The target is YigI, a bacterial medium/long-chain acyl-CoA thioesterase. Its binding site here is a set of largely hydrophobic strands and their adjoining loops, faced by a helical minibinder of 63 residues.

Target sequence: MTAPADPHFSSRVRESFARQKAMALIGASLGVVTPGAVEIALPFRDDLTQQKGFVHGGIIGMIADTACGYAAFSLMPAGCSLVTVEYKINILAPATTALVARGEVVKAGRTLTVARAEVYAQDRTHVATMQQTLMMLAGRPDHPE

Starting binder sequence: SSEEEQRRLDDELLRKLSHLFSVYPVAEAMRREIIDAVNELDYAEAIKYVDRAIPIEKRKAAQ

Modelled complex:
């Protein structure tokens, strides 16, 4: 079990998520936050669908990406921020229901963190899997300056 | 300032890592090795490490 560098990790994650206008735009909400793991819930909406009525792959990517980011962020020191270096997503099934993205840290390093996210539909169908490399920005806070 | 210098190191390391991972085919084992190595170094040394990871012939071709 990985101990967080900041004992106030949960409030720090929740405050950061609350500033994400893109999450508000798609109606995503933050669920469970534990050290190195977060959940993001996305209710189904017709206006999040692609031309065949399935949740758009980019929207699935948004919640998977954000789940990886906050899983990593929860283990980082206060006063830092992070950016995505790269990720790969595999879409495994179409989705027509609410979604949950579960992100967790695979390896937390001094500068780079590897995280994974798994996306599930309401009936537990495995919709997507993502692996992401994140870089800590030691010289920059997580909020606008 | 020290804060300004750290911002430059952040930007440079990010740019070099993004380039390395986006341009060159990287097997999973090599990716993990690079991540582990960067995590053992400070930012300035990590930049030097990433520069050495880029093949010389590809670096020459980009000039």
């Amino acid at each position: 079990m990985t101990a967080p560098a900041d004992p106030h990790f949960s409030s720090r994650v929740r405050e950061s998520f609350a500033r994400q206008k893109a999450m508000a735009l798609i109606g995503a909400s933050l669920g469970v936050v534990t050290p190195g793991a977060v959940e993001i819930a996305l209710p189904f909406r017709d206006d999040l669908t692609q031309q065949k009525g399935f949740v758009h792959g980019g929207i699935i990517g948004m919640i998977a990406d954000t789940a990886c980011g906050y899983a990593a962020f929860s283990l980082m020191p206060a006063g830092c921020s992070l950016v995505t270096v790269e990720y790969k997503i595999n879409i495994l099934a179409p989705a027509t229901t609410a979604l949950v993205a579960r992100g967790e840290v695979v390896k937390a390093g001094r500068t780079l963190t590897v995280a994974r996210a798994e996306v599930y539909a309401q009936d537990r169908t495995h919709v997507a899997t993502m692996q992401q490399t994140l870089m800590m920005l030691a010289g920059r806070p997580d909020h606008p300056e | 300032s020290s804060e300004e210098e750290q911002r430059r190191l952040d930007d440079e390391l990010l740019r070099k890592l993004s380039h390395l991972f986006s341009v060159y085919p990287v097997a999973e084992a090599m990716r993990r090795e690079i991540i582990d190595a960067v995590n053992e170094l400070d930012y300035a040394e990590a930049i030097k490490y990433v520069d050495r990871a880029i093949p010389i012939e590809k670096r020459k071709a980009a000039q």

All structures and changes in binding are computed, not measured. Each design adds a binder mutation to the parent sequence, meaning the best binder so far.

## Design 1: aspartate to glutamine

If p.Asp10Gln goes into the binder, is the complex more or less stable? It is predicted to be more stable. In helix 1, binder Asp10 rests against target Leu137 and hydrogen-bonds to the backbone of target Gly139. Glutamine stays against Leu137 but bonds instead to target Arg140 and the Ala138 backbone. Binder Gln6 also trades its packing against this loop for a bond to that backbone. The longer, neutral amide seems to suit the loop better, and the mutation is carried forward.

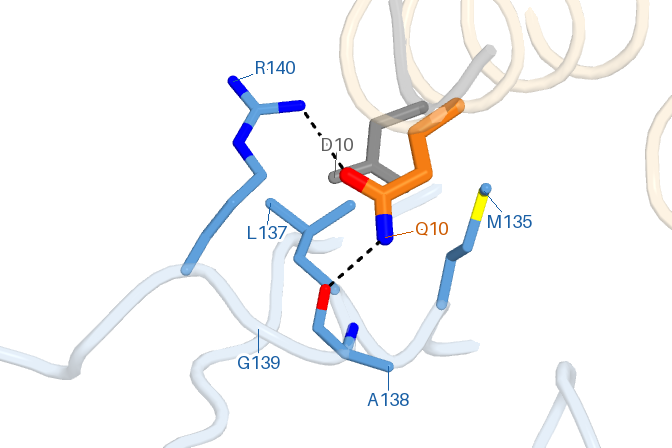
Close-up of p.Asp10Gln, with the old side chain gray, the new one orange, and target Met135, Leu137, Ala138, Gly139 and Arg140 blue. Throughout, dashed lines are the polar contacts of just the one model drawn; the text goes by what most predictions agree on, which may be fewer bonds.

## Design 2: alanine to arginine

On a budget that covers only improved binders, does p.Ala62Arg qualify? It does not; predicted binding is flat. Neither residue, at the end of binder helix 3, keeps any lasting contact with the target, so the added charge apparently has no partner. The parent sequence stays.

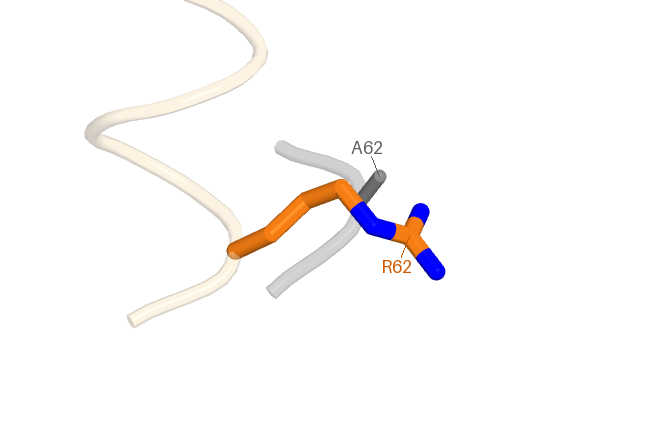
Close-up of p.Ala62Arg, with no target residue near enough to draw.

## Design 3: asparagine to glutamate

Does the binder hold the target better with p.Asn39Glu? No, it is predicted to bind far worse. Binder Asn39, in helix 2, hydrogen-bonds to the backbone of target Arg110, Thr111 and Leu112. Glutamate reaches the same backbone and even adds contacts, so the contacts alone do not explain the drop. One possibility is that tucking a charged group against this loop strips away too much of its water. Asn39 is kept.

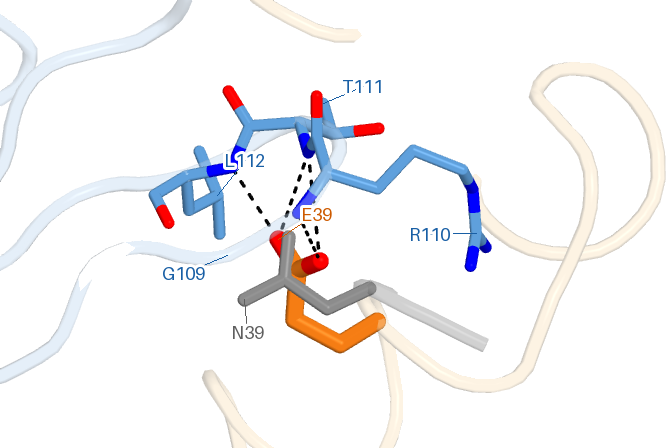
Close-up of p.Asn39Glu with target Gly109, Arg110, Thr111 and Leu112.

## Design 4: phenylalanine to leucine

Following p.Phe21Leu, how does the binder compare with the parent sequence? Its modelled binding is worse. The ring of binder Phe21, in helix 1, lies across target Val85 and Glu86, while leucine reaches only Glu86. Binder Leu17 picks up Val85, but this apparently cannot replace the broad aromatic surface. Phe21 remains.

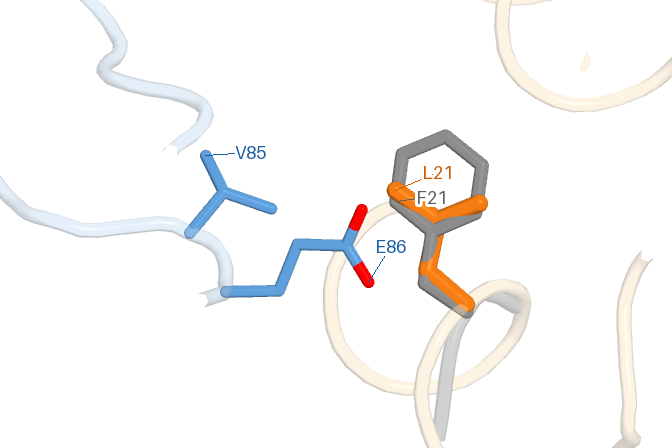
Close-up of p.Phe21Leu with target Val85 and Glu86.

## Design 5: phenylalanine to lysine

What verdict does p.Phe21Lys earn? Unfavourable; predicted binding goes down. Lysine also loses target Val85, and it touches target Glu86 without forming a salt bridge. Binder Glu28 meanwhile loses its hydrogen bond to target Gln131 and sits near the like charge of Glu86. A flexible, charged chain seems a poor substitute for the ring, which is retained.

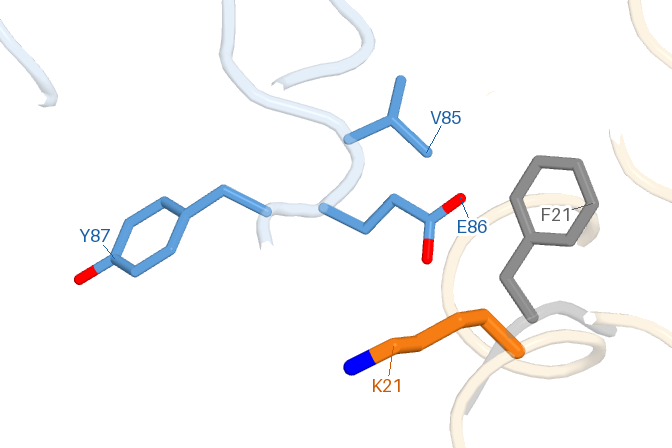
Close-up of p.Phe21Lys with target Val85, Glu86 and Tyr87.

## Design 6: glutamate to leucine

With p.Glu40Leu in the binder, is the complex more or less stable? It is computed to be about equally stable. Both residues at this helix 2 position only graze target Arg110, probably too lightly for the loss of charge to matter. The parent sequence is unchanged.

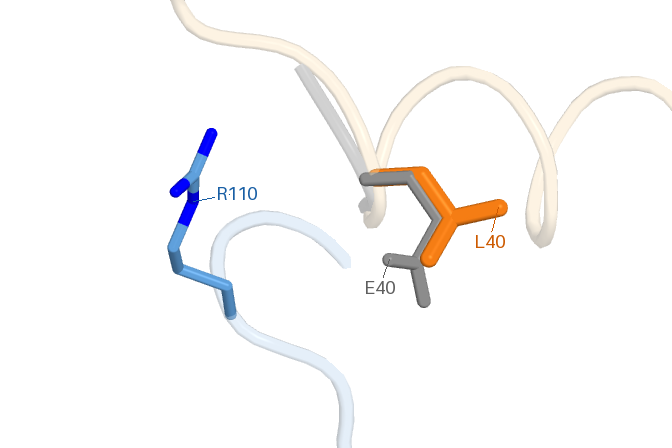
Close-up of p.Glu40Leu with target Arg110.

## Design 7: arginine to phenylalanine

If only improvements are worth making, does p.Arg7Phe qualify? No; expected binding is level. Binder Arg7, in helix 1, forms a salt bridge with target Glu145 but lies against the like-charged target Arg140. Phenylalanine removes both the attraction and the repulsion, and settles against target Gly139 and Arg140, its backbone bonding to the latter. These effects may cancel, and Arg7 stays.

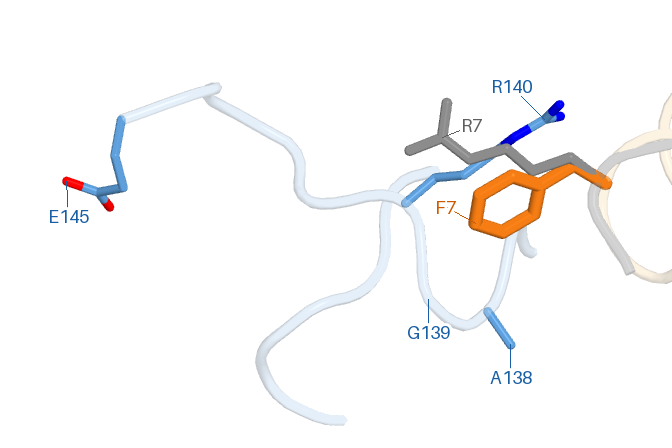
Close-up of p.Arg7Phe with target Ala138, Gly139, Arg140 and Glu145.

## Design 8: arginine to lysine

Does p.Arg31Lys make the binder bind better? Yes, predicted binding is better. In helix 2, both residues lean on target Glu86 and form a salt bridge with it. The differences lie elsewhere: binder Gln10 and Leu14 gain contact with target Met135 and Val85 respectively, and binder Arg32 hydrogen-bonds to target Gln131, although binder Val38 leaves target Thr111. The slimmer lysine may let the helices settle while preserving the charge pair. It joins the parent sequence.

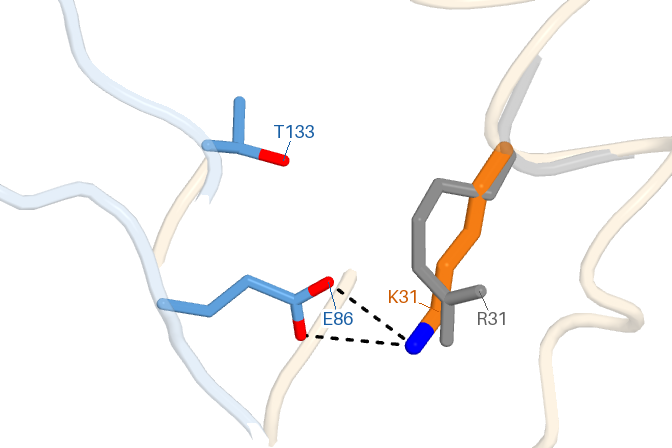
Close-up of p.Arg31Lys with target Glu86 and Thr133.

## Design 9: valine to tryptophan

After p.Val38Trp, how does the binder measure up to the parent sequence? It is predicted to bind far worse. Binder Val38, in helix 2, sits against target Leu112. With tryptophan the binder cannot be placed reliably, so its contacts are unknown. The large ring plausibly has no room here, and valine is kept.

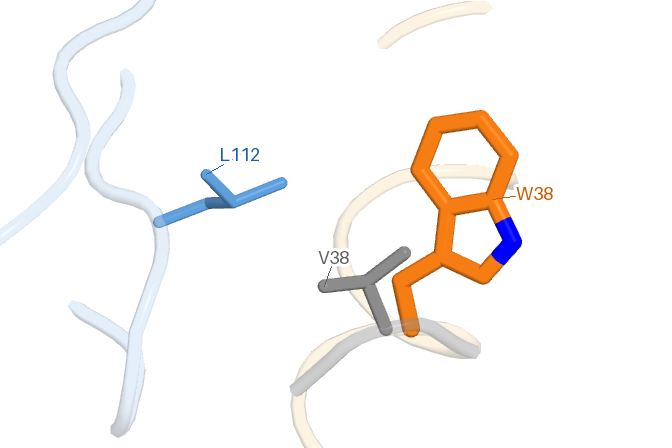
Close-up of p.Val38Trp with target Leu112.

## Design 10: leucine to isoleucine

What is the verdict on p.Leu13Ile? Unfavourable; computed binding falls. Both isomers touch target Met135 from helix 1. Elsewhere, binder Arg32 loses its bond to target Gln131 and binder Val38 regains target Thr111. These contacts offer no clear explanation, though isoleucine branches close to the backbone and generally suits a helix less well. Leu13 stays.

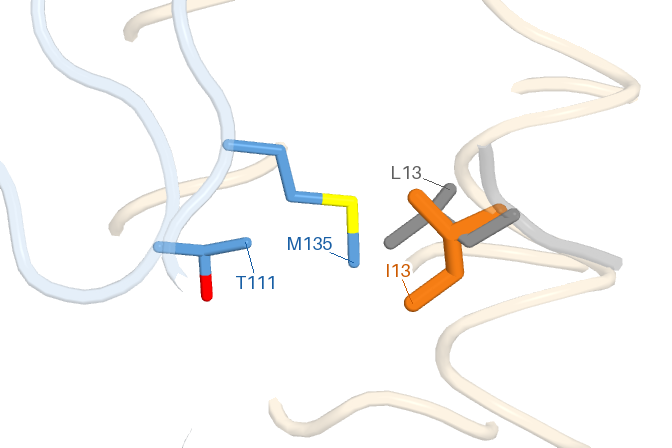
Close-up of p.Leu13Ile with target Thr111 and Met135.

## Design 11: leucine to tyrosine

Does p.Leu17Tyr leave the complex more or less stable? Far less stable, by prediction. Binder Leu17, in helix 1, meets target Leu112. Tyrosine reaches target Val85 and Thr133 as well, but binder Phe21 loses its hold on target Val85 and Glu86. The larger side chain appears to gain its contacts at a neighbour's expense, and it is not adopted.

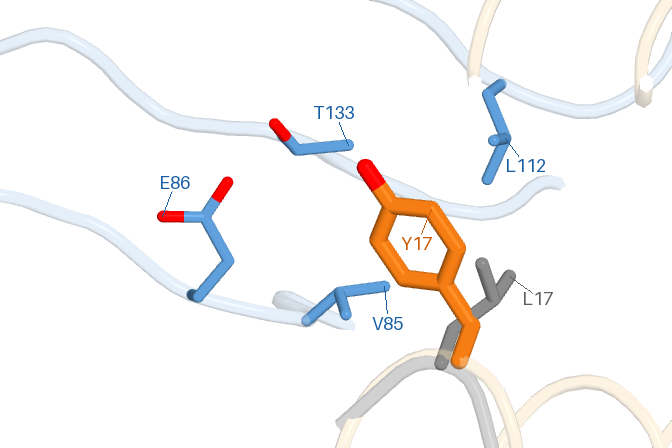
Close-up of p.Leu17Tyr with target Val85, Glu86, Leu112 and Thr133.

## Design 12: phenylalanine to arginine

With funds only for stronger binders, does p.Phe21Arg make the cut? It does not; predicted binding drops sharply. Arginine forms a salt bridge with target Glu86 but, like leucine and lysine, misses target Val85. Together these designs suggest that the ring's shape and hydrophobic surface are worth more here than a charge pair. Phe21 is kept.

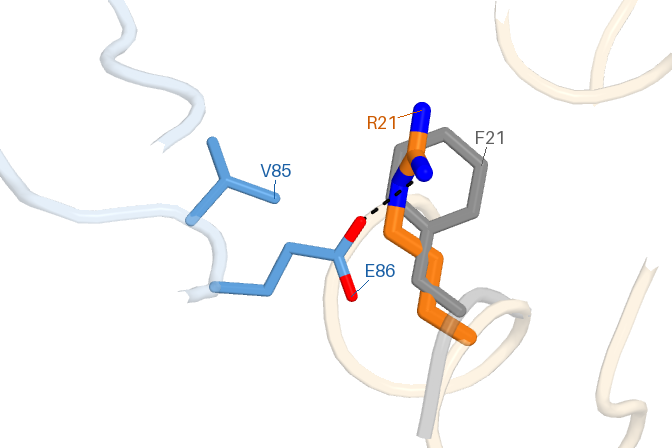
Close-up of p.Phe21Arg with target Val85 and Glu86.

## Design 13: leucine to methionine

Is binding better with p.Leu41Met? No, it is modelled as about the same. This binder loop residue hydrogen-bonds to target Arg110 through its own backbone, which methionine does too. The side chain therefore seems to matter little, and the parent sequence stands.

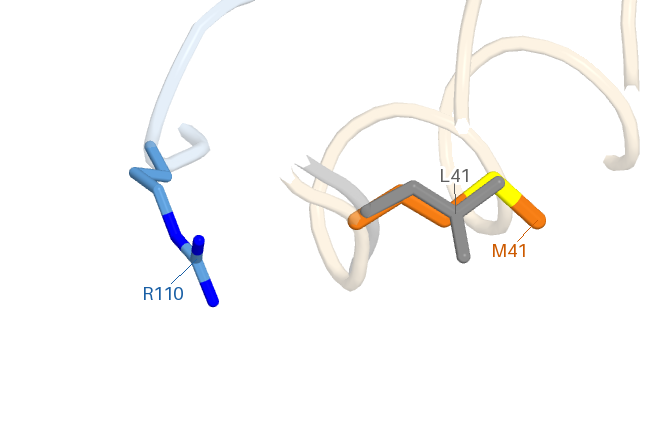
Close-up of p.Leu41Met with target Arg110.

## Design 14: lysine to asparagine

How does the binder carrying p.Lys31Asn compare with the parent sequence? It is expected to bind far worse. Lysine's packing and salt bridge with target Glu86 give way to a hydrogen bond. Binder Leu14 also loses target Val85, and binder Arg32 loses target Gln131. A short, neutral amide probably lacks the reach and charge this position needs, so Lys31 remains.

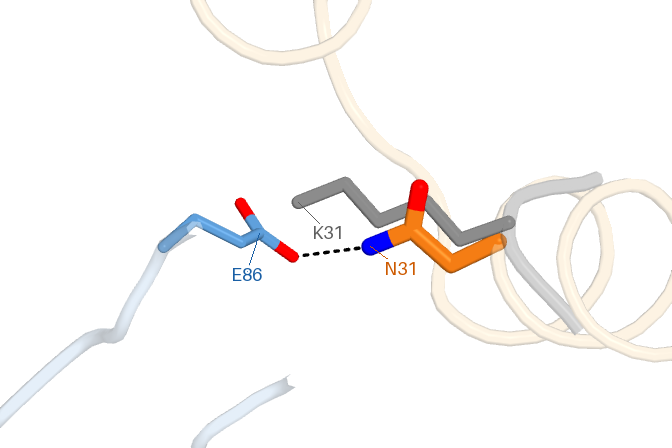
Close-up of p.Lys31Asn with target Glu86.

## Design 15: serine to alanine

How should p.Ser18Ala be judged? Neutral; predicted binding is flat. Either small side chain just brushes target Val85 from helix 1, suggesting that the serine hydroxyl adds little. Binder Arg32 loses its bond to target Gln131 here too, so that loss alone is unlikely to explain the earlier drops. Ser18 stays.

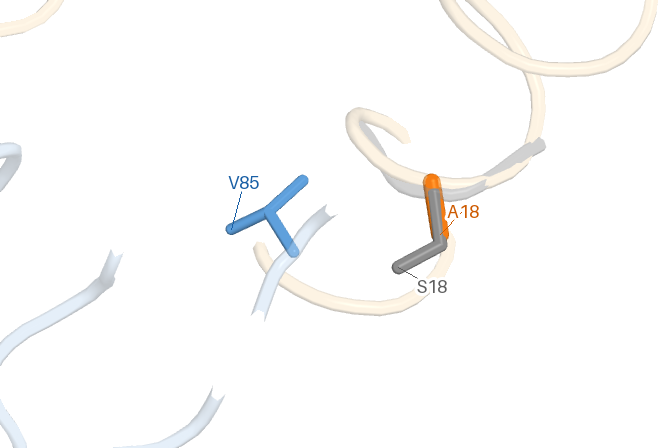
Close-up of p.Ser18Ala with target Val85.

## Design 16: lysine to valine

If the binder takes p.Lys31Val, is the complex more or less stable? It is predicted to be far less stable. No trustworthy arrangement of the complex emerges, so the new contacts cannot be read. Valine cannot form lysine's salt bridge with target Glu86, however, which supports the inference that a long, positive side chain belongs here. Lysine is retained.

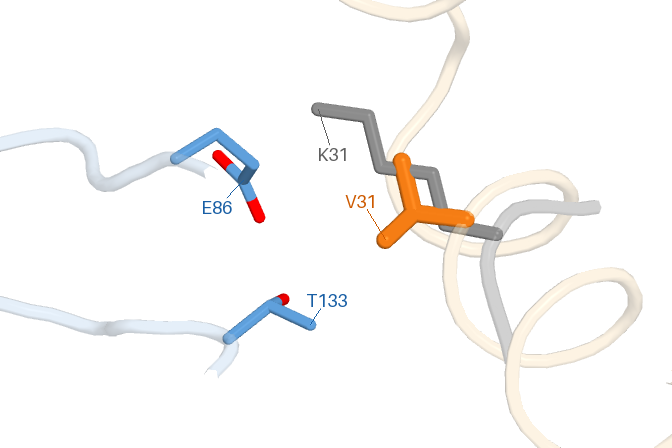
Close-up of p.Lys31Val with target Glu86 and Thr133.

## Design 17: serine to asparagine

If the budget allows only gains in binding, does p.Ser22Asn qualify? It does; predicted binding rises greatly. Binder Ser22, in helix 1, has no persistent target contact, whereas asparagine hydrogen-bonds to the backbone of target Val85. Binder Val38 regains target Thr111, while binder Leu14 and Phe21 lose Val85 and binder Arg32 loses target Gln131. Anchoring the helix to the strand backbone seems to outweigh these losses, and the mutation is carried forward.

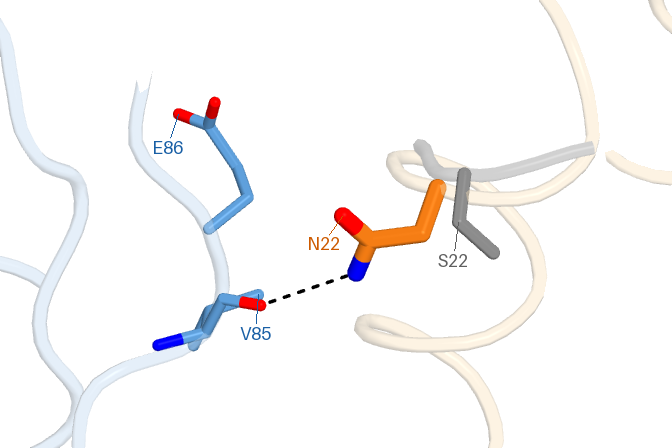
Close-up of p.Ser22Asn with target Val85 and Glu86.

## The resulting binder

The best design overall is p.Asp10Gln/p.Ser22Asn/p.Arg31Lys. It is predicted to bind far better than the starting binder, and its interface is modelled with confidence.

Final binder sequence: SSEEEQRRLQDELLRKLSHLFNVYPVAEAMKREIIDAVNELDYAEAIKYVDRAIPIEKRKAAQ

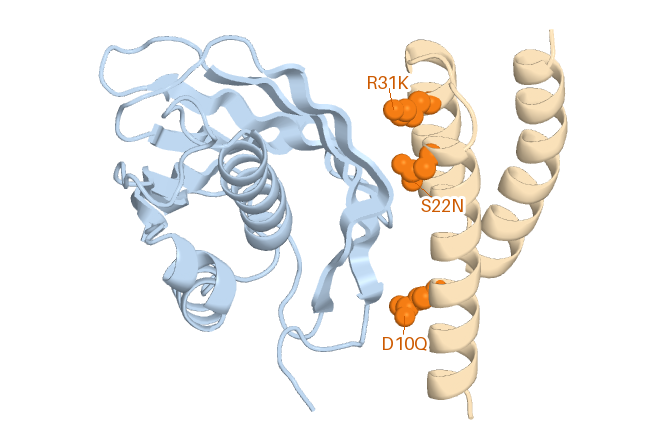
The whole final complex, with the target pale blue, the binder pale orange and the side chains of p.Asp10Gln/p.Ser22Asn/p.Arg31Lys as orange spheres.

## What this target wants

The predictions favor a core of moderately sized hydrophobic side chains: binder Leu13, Leu14, Leu17, Ile35 and Val38 cover the target surface around Leu112 and Met135. Beside target Glu86, they favor phenylalanine at binder position 21 and a long, positive side chain at 31, with lysine ahead of arginine. Around this core, they favor neutral amides that reach the target backbone, namely binder Gln10, Asn22 and Asn39. Binder Asp11 and Asp36 form salt bridges with target Arg140 and Lys107 respectively, though their contribution, like that of binder Leu14 and Ile35, is untested.

The predictions argue against large aromatics at binder positions 17 and 38, isoleucine at 13, leucine or a positive charge at 21, short neutral residues at 31, and glutamate at 39. The substitutions tried at 7, 18, 40, 41 and 62 leave computed binding about the same. On this surface, the predictions reward a side chain whose size and chemistry fit its place more than one that simply adds contacts.